# A minibinder for the small subunit of acetolactate synthase

A glycine sits just ahead of a helix in the small subunit of bacterial acetolactate synthase, where its lack of a side chain leaves the backbone open to approach. That helix and the neighbouring loops and strands formed the site for a 75-residue minibinder.

Target sequence: MRHIIAILLQNEAGALTRVAGLFSTRGYNIESLAVAPTDDPTVSRLTLVTKGSDQVIQQIVNQLNKLIDVVNVLDMTRGEHLERELVLLRLKLDPAHTDAVRGHVVRSGGRVLDPAADGFVVELTASEAEVNSFVAELGRRAELLEVVRSGALGISRSARPLRARPAPASA

Starting binder: GITDDDIKGEPILLNDSDDRRQYLAELKDGRYLLLLFRRNKKTGRWRLVSAQAFDLRQGVPTHVSFTADSDRFPR

Predicted starting complex, target first:
């Protein structure tokens, strides 16, 4: 079963590899990994997608919570949440098909970022499944020169946001 | 370019399938390196398709060149 997990990490050397290692040493693939700093410069947010049974993933989440570098963890899979992934595609278009491709991009909810004839760049932000379909369809209509995916980002619809705990008052 | 000598310790295998292997490595300069290898199903040969480096605090990967010059990466 697919799991999407948010992890807040201290920005320490080796923190990301220790997190990834918990999955790798157990033989679980990380299907998607996206990371960026939070508004706290010492903390980054990682969105990780993997496959496993609920029981196994819960055990991994429990182990993640024991890592010194991990500030907080949330498995968003079974709760209400939103998911988005950004994709950028560079296409080589036959001029005869440019209008049709542009129309498909717009109907899919994407946009043309650069209409250059020999390096037509388009963007879509959507669910993983919608991004997969978009890439597959454009690959049938044009040559895909580059495919750049952000990986899925997830955010819970919970009333309690996932945050690093406030630092203690300065001594 | 970045070479295997720039990697600190062992790369972590993130994803392993018939035609795709993805690794996360820590560089000696403190950055992380994401490597994607794809396998040509007809020839069975692997090639490096993408190499991106990033600092965890910035989170914005930049494309880099990487030379896999050890046996720990597929060929």
């Amino acid at each position: 079963m697919r799991h999407i997990i948010a992890i807040l990490l201290q920005n320490e050397a080796g923190a990301l590899t220790r997190v990834a290692g918990l999955f790798s040493t157990r033989g679980y693939n990380i299907e998607s990994l996206a990371v960026a700093p939070t508004d706290d410069p010492t903390v980054s947010r990682l969105t990780l997608v993997t496959k496993g049974s609920d029981q196994v993933i819960q055990q991994i989440v429990n182990q993640l919570n024991k890592l010194i570098d991990v500030v907080n963890v949330l498995d968003m899979t079974r709760g209400e949440h939103l998911e988005r992934e950004l994709v950028l595609l560079r296409l080589k278009l036959d001029p005869a098909h440019t209008d049709a491709v542009r129309g498909h991009v717009v109907r899919s909810g994407g946009r043309v970022l650069d209409p250059a004839a020999d390096g037509f760049v388009v963007e879509l932000t959507a669910s993983e499944a919608e991004v997969n379909s978009f890439v597959a369809e454009l690959g049938r209509r044009a040559e895909l020169l580059e495919v750049v995916r952000s990986g899925a980002l997830g955010i819970s619809r919970s009333a309690r946001p996932l945050r690093a705990r406030p630092a203690p008052a300065s001594a | 370019g970045i070479t295997d000598d720039d990697i600190k310790g062992e790369p972590i295998l993130l994803n392993d399938s018939d035609d795709r292997r993805q690794y996360l490595a820590e560089l000696k300069d403190g950055r992380y390196l994401l490597l994607l290898f794809r396998r040509n199903k007809k020839t069975g040969r692997w090639r490096l398709v993408s190499a991106q480096a990033f600092d965890l605090r910035q989170g914005v990967p930049t494309h880099v060149s990487f030379t896999a010059d050890s046996d720990r990466f597929p060929r």

Every structure and binding effect here is an estimate from a prediction model, and none was measured.

At the start, the binder's first strand paired with the target backbone, Leu14 hydrogen bonding to target Ile30. Binder Leu24 and Tyr32 lay against target Leu16 and Thr17, while binder Phe54 and Leu56 reached target Val35. Each mutant of the binder was compared with the current lead, the best design up to that point.

## The binder's first and second strands

Changing isoleucine 12 to valine strengthened predicted binding, and this mutant became the lead. In the first strand, isoleucine had touched Thr17, Ala20 and Gly21 of the target helix. Valine kept Thr17 and Ala20 but no longer reached Gly21. The smaller branched side chain may have fitted more comfortably, although the contacts alone did not explain the gain.

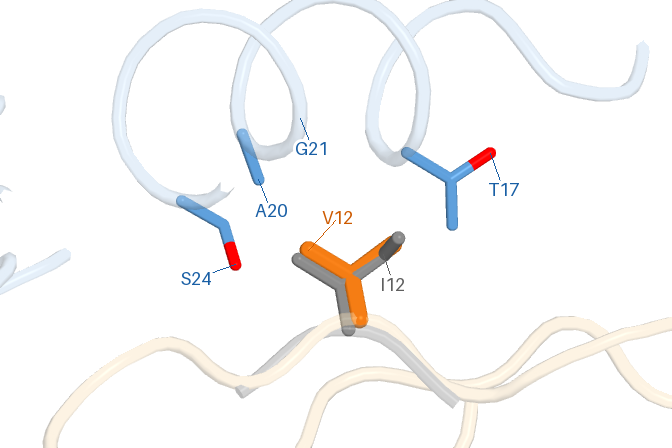
Isoleucine 12 to valine, with the old side chain in gray, the new one in orange, and target Thr17, Ala20, Gly21 and Ser24 in blue. In every panel, a dashed line is a polar contact in that particular model; the text counts only contacts that most of the models share.

For glutamine 22 to tryptophan, the computed verdict was improved binding, and the change was kept. Glutamine, in the second strand, had made no lasting contact. Tryptophan lay against target Ile30, Ser32 and Leu33, and binder Glu26 also gained contact with target Thr17. The broad ring probably buried nonpolar surface that glutamine had left uncovered.

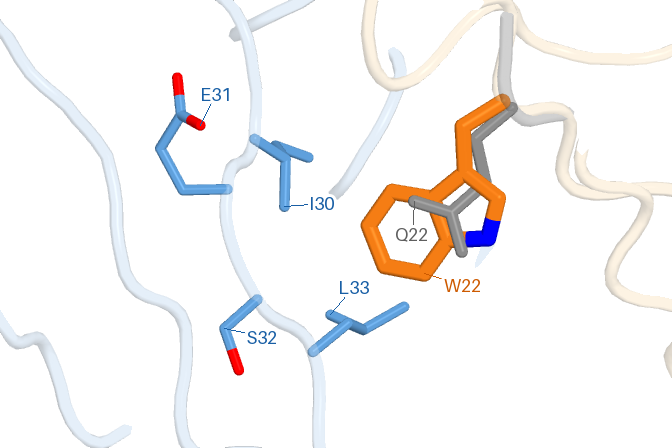
Glutamine 22 to tryptophan, beside target Ile30, Glu31, Ser32 and Leu33.

Per the model, leucine 24 to histidine probably lowered affinity, so leucine stayed. Histidine still touched target Leu16 and Thr17, and both it and binder Glu26 formed hydrogen bonds to Thr17. However, Glu26 lost its packing there, and binder Tyr32 lost its bond to the target's Leu16 backbone. New hydrogen bonds may not repay the cost of putting a polar group in a nonpolar spot.

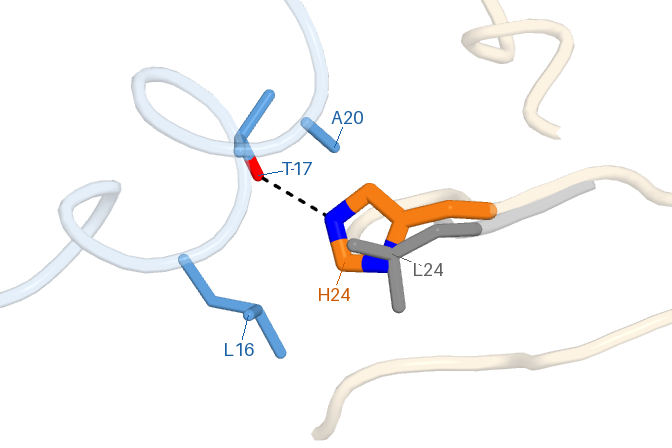
Leucine 24 to histidine, beside target Leu16, Thr17 and Ala20.

Together, glutamate 26 to tyrosine and proline 61 to serine strengthened predicted binding, and both entered the lead. Glutamate had hydrogen bonded to the backbone of target Gly14 and touched Thr17. Tyrosine instead rested on target Ala13 and Gly14, and binder Tyr32 also settled against that glycine, whose exposed backbone can suit a flat ring. Position 61, in the fifth strand, had no steady contact either way. Tyrosine was the likelier contributor, but neither change was tested alone.

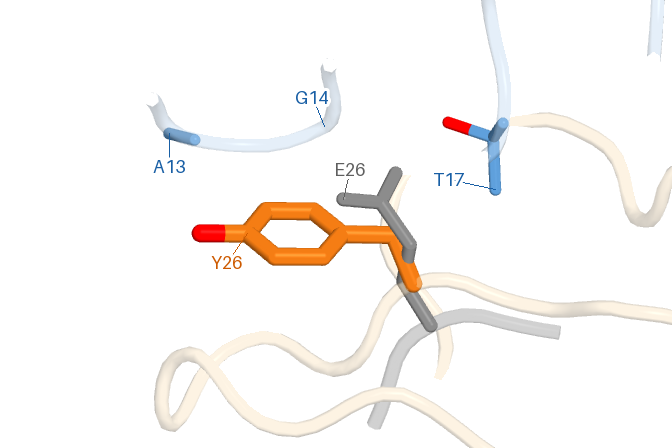
Glutamate 26 to tyrosine, beside target Ala13, Gly14 and Thr17.

## Around target Leu16 and Val35

With leucine 24 to threonine and phenylalanine 54 to serine, modelled binding worsened greatly. Both original residues had covered target Leu16, with Phe54 reaching Val35 from the fourth strand. The mutant bound in a different pose, with threonine meeting target Ala164 and Pro166 and serine grazing target Thr42. Removing so much hydrophobic surface at once probably cost the binder its seat.

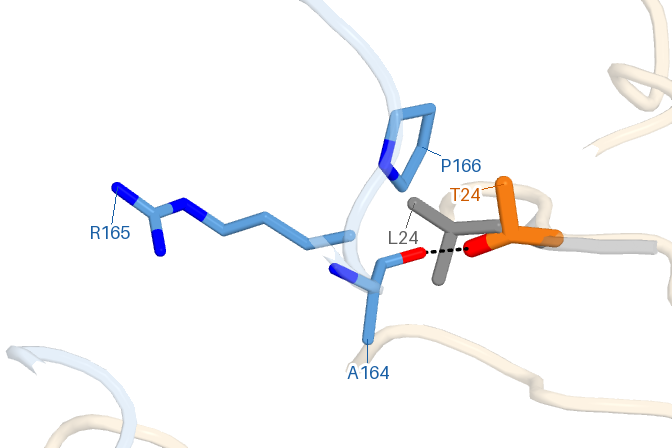
Leucine 24 to threonine, with the old binder laid onto the new pose near target Ala164, Arg165 and Pro166.

The model suggested that leucine 56 to serine sharply lowered affinity. In the current lead, this loop leucine touched target Val35 and Ala36. Serine kept Val35 and made a backbone hydrogen bond to target Ser44, while binder Arg57 reached target Asn11. But the Ala36 contact vanished, and binder Trp22 lost target Leu33. A small polar residue seemed a poor cover for this nonpolar patch.

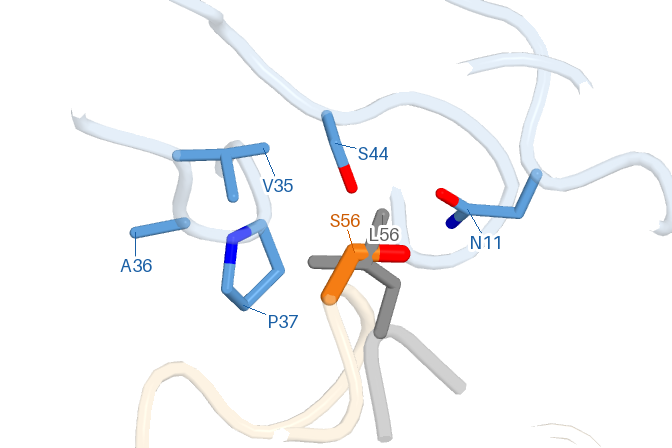
Leucine 56 to serine, beside target Asn11, Val35, Ala36, Pro37 and Ser44.

Combining asparagine 15 to histidine with leucine 24 to asparagine greatly weakened predicted binding. Histidine preserved the first strand's contact with target Asn29 and its bond to the Ile30 backbone. Asparagine at 24 traded its predecessor's packing against target Leu16 and Thr17 for a hydrogen bond to Thr17, and binder Tyr32 lost hold of that threonine. This pointed toward position 24, without clearing the histidine.

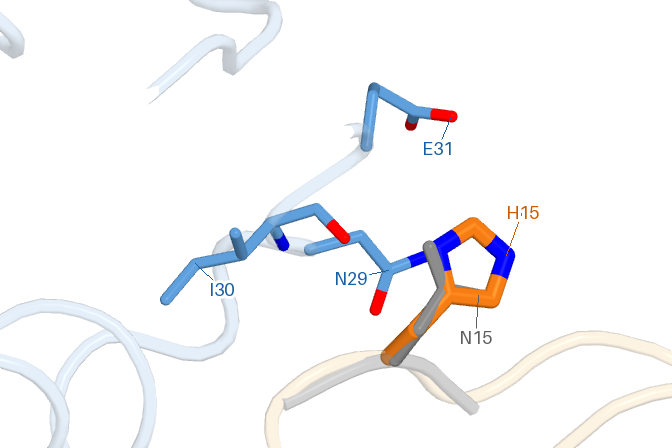
Asparagine 15 to histidine, beside target Asn29, Ile30 and Glu31.

For leucine 24 to phenylalanine plus phenylalanine 54 to tyrosine, the computed binding was far worse. The model could not place this mutant reliably, so there were no new contacts to read. Both positions had bordered target Leu16, and enlarging them together may have crowded it.

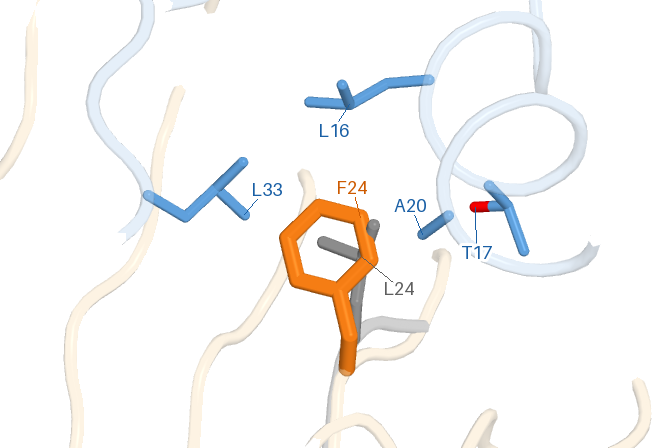
Leucine 24 to phenylalanine, with target Leu16, Thr17, Ala20 and Leu33.

By the model's estimate, leucine 24 to alanine with tyrosine 26 to tryptophan cut affinity steeply. Again no dependable pose emerged. Alanine may have left a gap over target Leu16 and Thr17, or tryptophan may have been too bulky beside target Ala13 and Gly14.

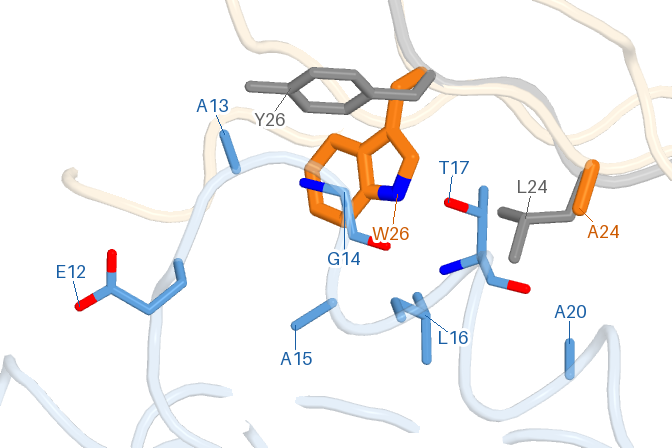
Leucine 24 to alanine and tyrosine 26 to tryptophan, laid onto the earlier pose near target Ala13, Gly14, Leu16 and Thr17.

Tyrosine 32 to leucine greatly weakened predicted binding and left the pose uncertain. From the third strand, tyrosine had hydrogen bonded to the backbone of target Gly14, Ala15 and Leu16 while nestling against Gly14, Leu16 and Thr17. The first turn of a helix exposes backbone NH groups that lack partners. A tyrosine hydroxyl can satisfy them and a leucine side chain cannot, which plausibly explained the loss.

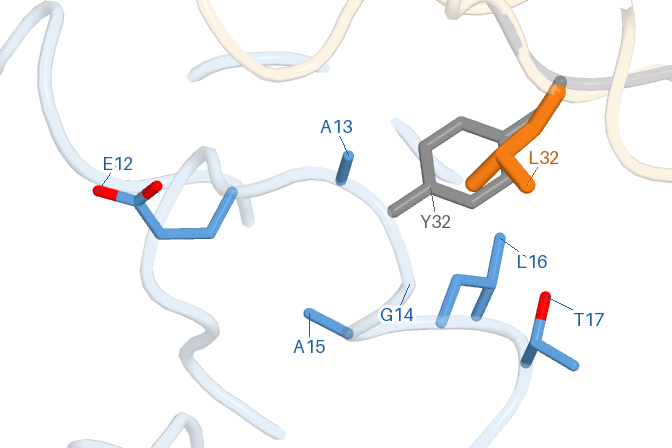
Tyrosine 32 to leucine, beside target Gly14, Ala15, Leu16 and Thr17.

## Along target Ile30 and the helix

The verdict on valine 12 to isoleucine with tryptophan 22 to glutamate was much poorer predicted binding. Isoleucine regained target Gly21, while glutamate kept none of tryptophan's contacts with target Ile30, Ser32 and Leu33. Isoleucine had already fared worse than valine, and a charged side chain was an unlikely substitute for the ring, so both may have contributed.

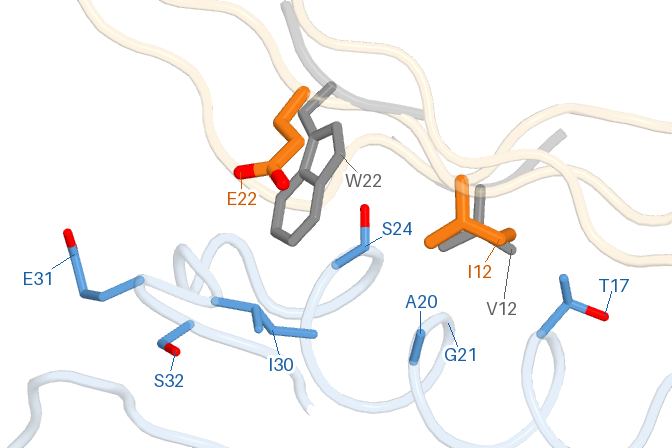
Valine 12 to isoleucine and tryptophan 22 to glutamate, with target Thr17, Ala20, Gly21, Ile30 and Ser32.

According to the model, tyrosine 26 to arginine probably reduced affinity. Arginine still touched target Ala13 and Gly14 and added Thr17, so lost contacts were not the explanation. A flexible, charged chain may have settled on this shallow surface less well than tyrosine did.

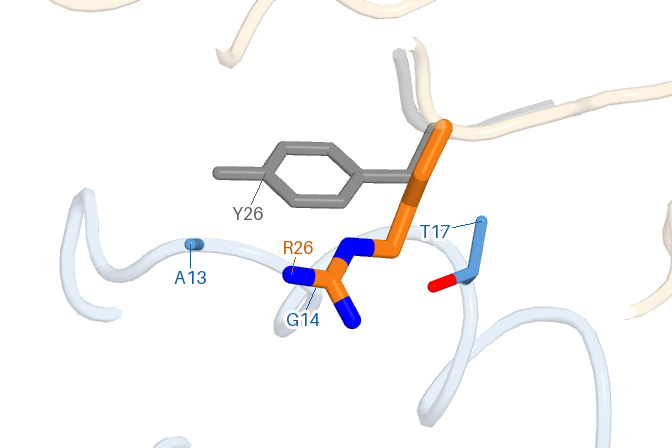
Tyrosine 26 to arginine, beside target Ala13, Gly14 and Thr17.

Leucine 14 to phenylalanine weakened predicted binding by a wide margin. Leucine had touched target Ile30 and Leu33 while pairing with the Ile30 backbone. Phenylalanine met target Ala20, Phe23 and Ile30, and the pose shifted so that its backbone paired with target Ser24 instead. Binder Asn15 and Arg20 found new contacts, but Val12 left the helix and Leu13 lost its bond to Ser24. The larger ring apparently pushed the strand out of position.

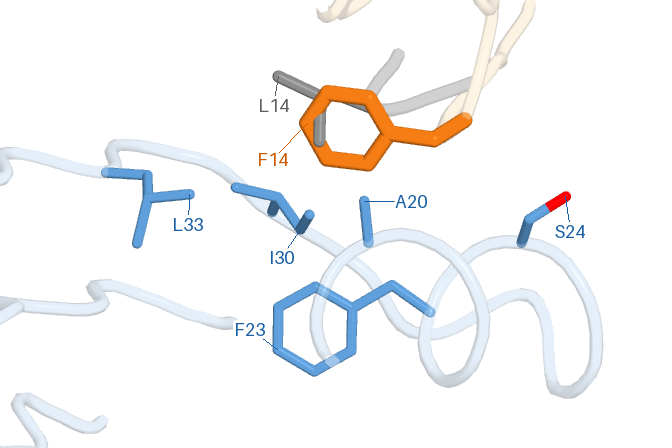
Leucine 14 to phenylalanine, with target Ala20, Phe23, Ser24, Ile30 and Leu33.

With leucine 14 to glutamate and alanine 25 to valine, modelled binding deteriorated badly, and no trustworthy pose was found. Glutamate would have put a charge against target Ile30 and Leu33, where leucine had lain. Alanine had only brushed target Thr17, but valine could have disturbed the binder's own packing, so the cause stayed unresolved.

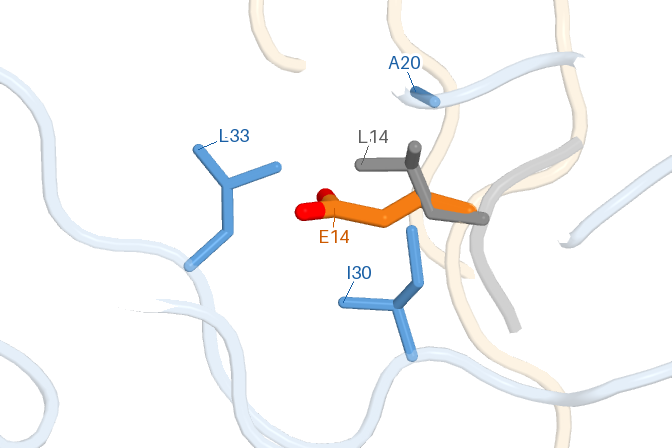
Leucine 14 to glutamate, laid onto the earlier pose near target Ala20, Ile30 and Leu33.

Per the model, tryptophan 22 to proline probably lowered affinity. Proline gave up the contacts with target Ile30, Ser32 and Leu33. Binder Phe54 also lost target Val35, although binder Leu56 and Arg57 picked up target Ser44 and Asn11, respectively. Like glutamine and glutamate, proline left the patch uncovered, which suggested that the large ring mattered.

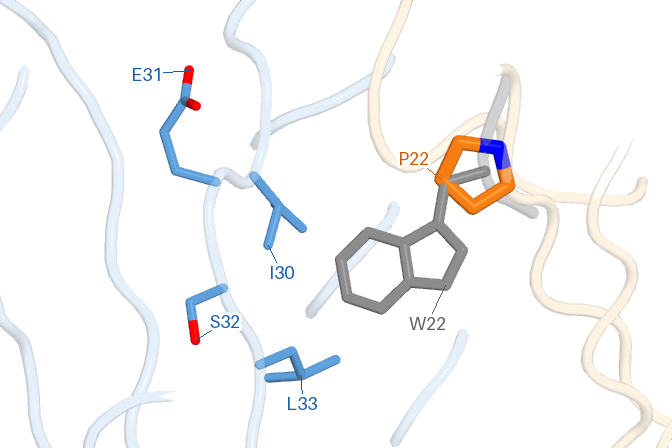
Tryptophan 22 to proline, beside target Ile30, Glu31, Ser32 and Leu33.

Alanine 25 to proline greatly weakened predicted binding, leaving no reliable pose. Alanine's faint contact with target Thr17 could hardly explain this. Proline lacks a backbone NH and may have distorted the strand that carried binder Trp22, Leu24 and Tyr26.

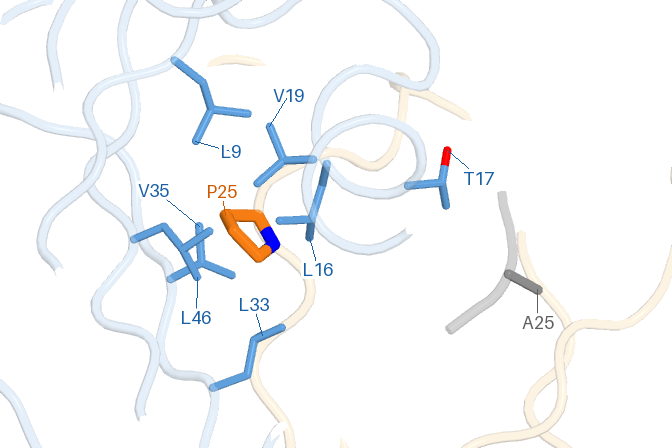
Alanine 25 to proline, laid onto the earlier pose near target Leu16, Thr17, Val19 and Leu33.

## The whole interface

The best design carried isoleucine 12 to valine, glutamine 22 to tryptophan, glutamate 26 to tyrosine and proline 61 to serine. Its predicted binding was far better than the starting binder's, and its interface was modelled with confidence.

Final binder: GITDDDIKGEPVLLNDSDDRRWYLAYLKDGRYLLLLFRRNKKTGRWRLVSAQAFDLRQGVSTHVSFTADSDRFPR

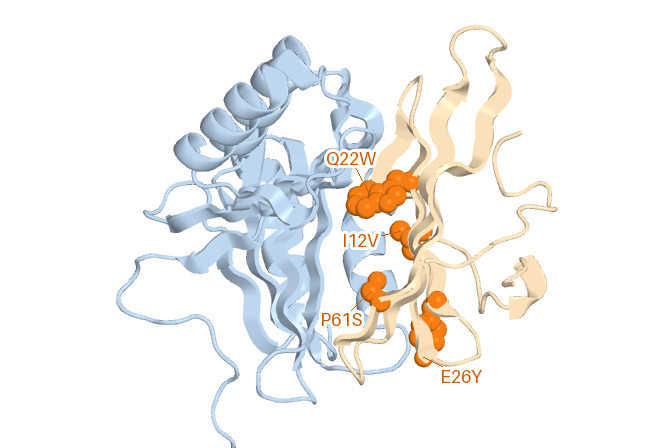
The final complex, with the target in pale blue, the binder in pale orange and the side chains that differ from the start as orange spheres.

The predictions favored a binder strand, residues 13 to 16, hydrogen bonded to target Ser24, Asn29 and Ile30, with leucine at 14 and a compact valine at 12 facing the helix. They favored tyrosine at 32 to meet the backbone at the helix's start and, less certainly, tyrosine at 26 over target Ala13 and Gly14. The nonpolar surface was best served by binder Trp22 over target Ile30 and Leu33, Leu24 and probably Phe54 around target Leu16, and Leu56 against target Val35 and Ala36.

They argued against polar replacements at these hydrophobic positions, even those that added hydrogen bonds, against extra bulk at binder position 14, and against proline in the binder's second strand.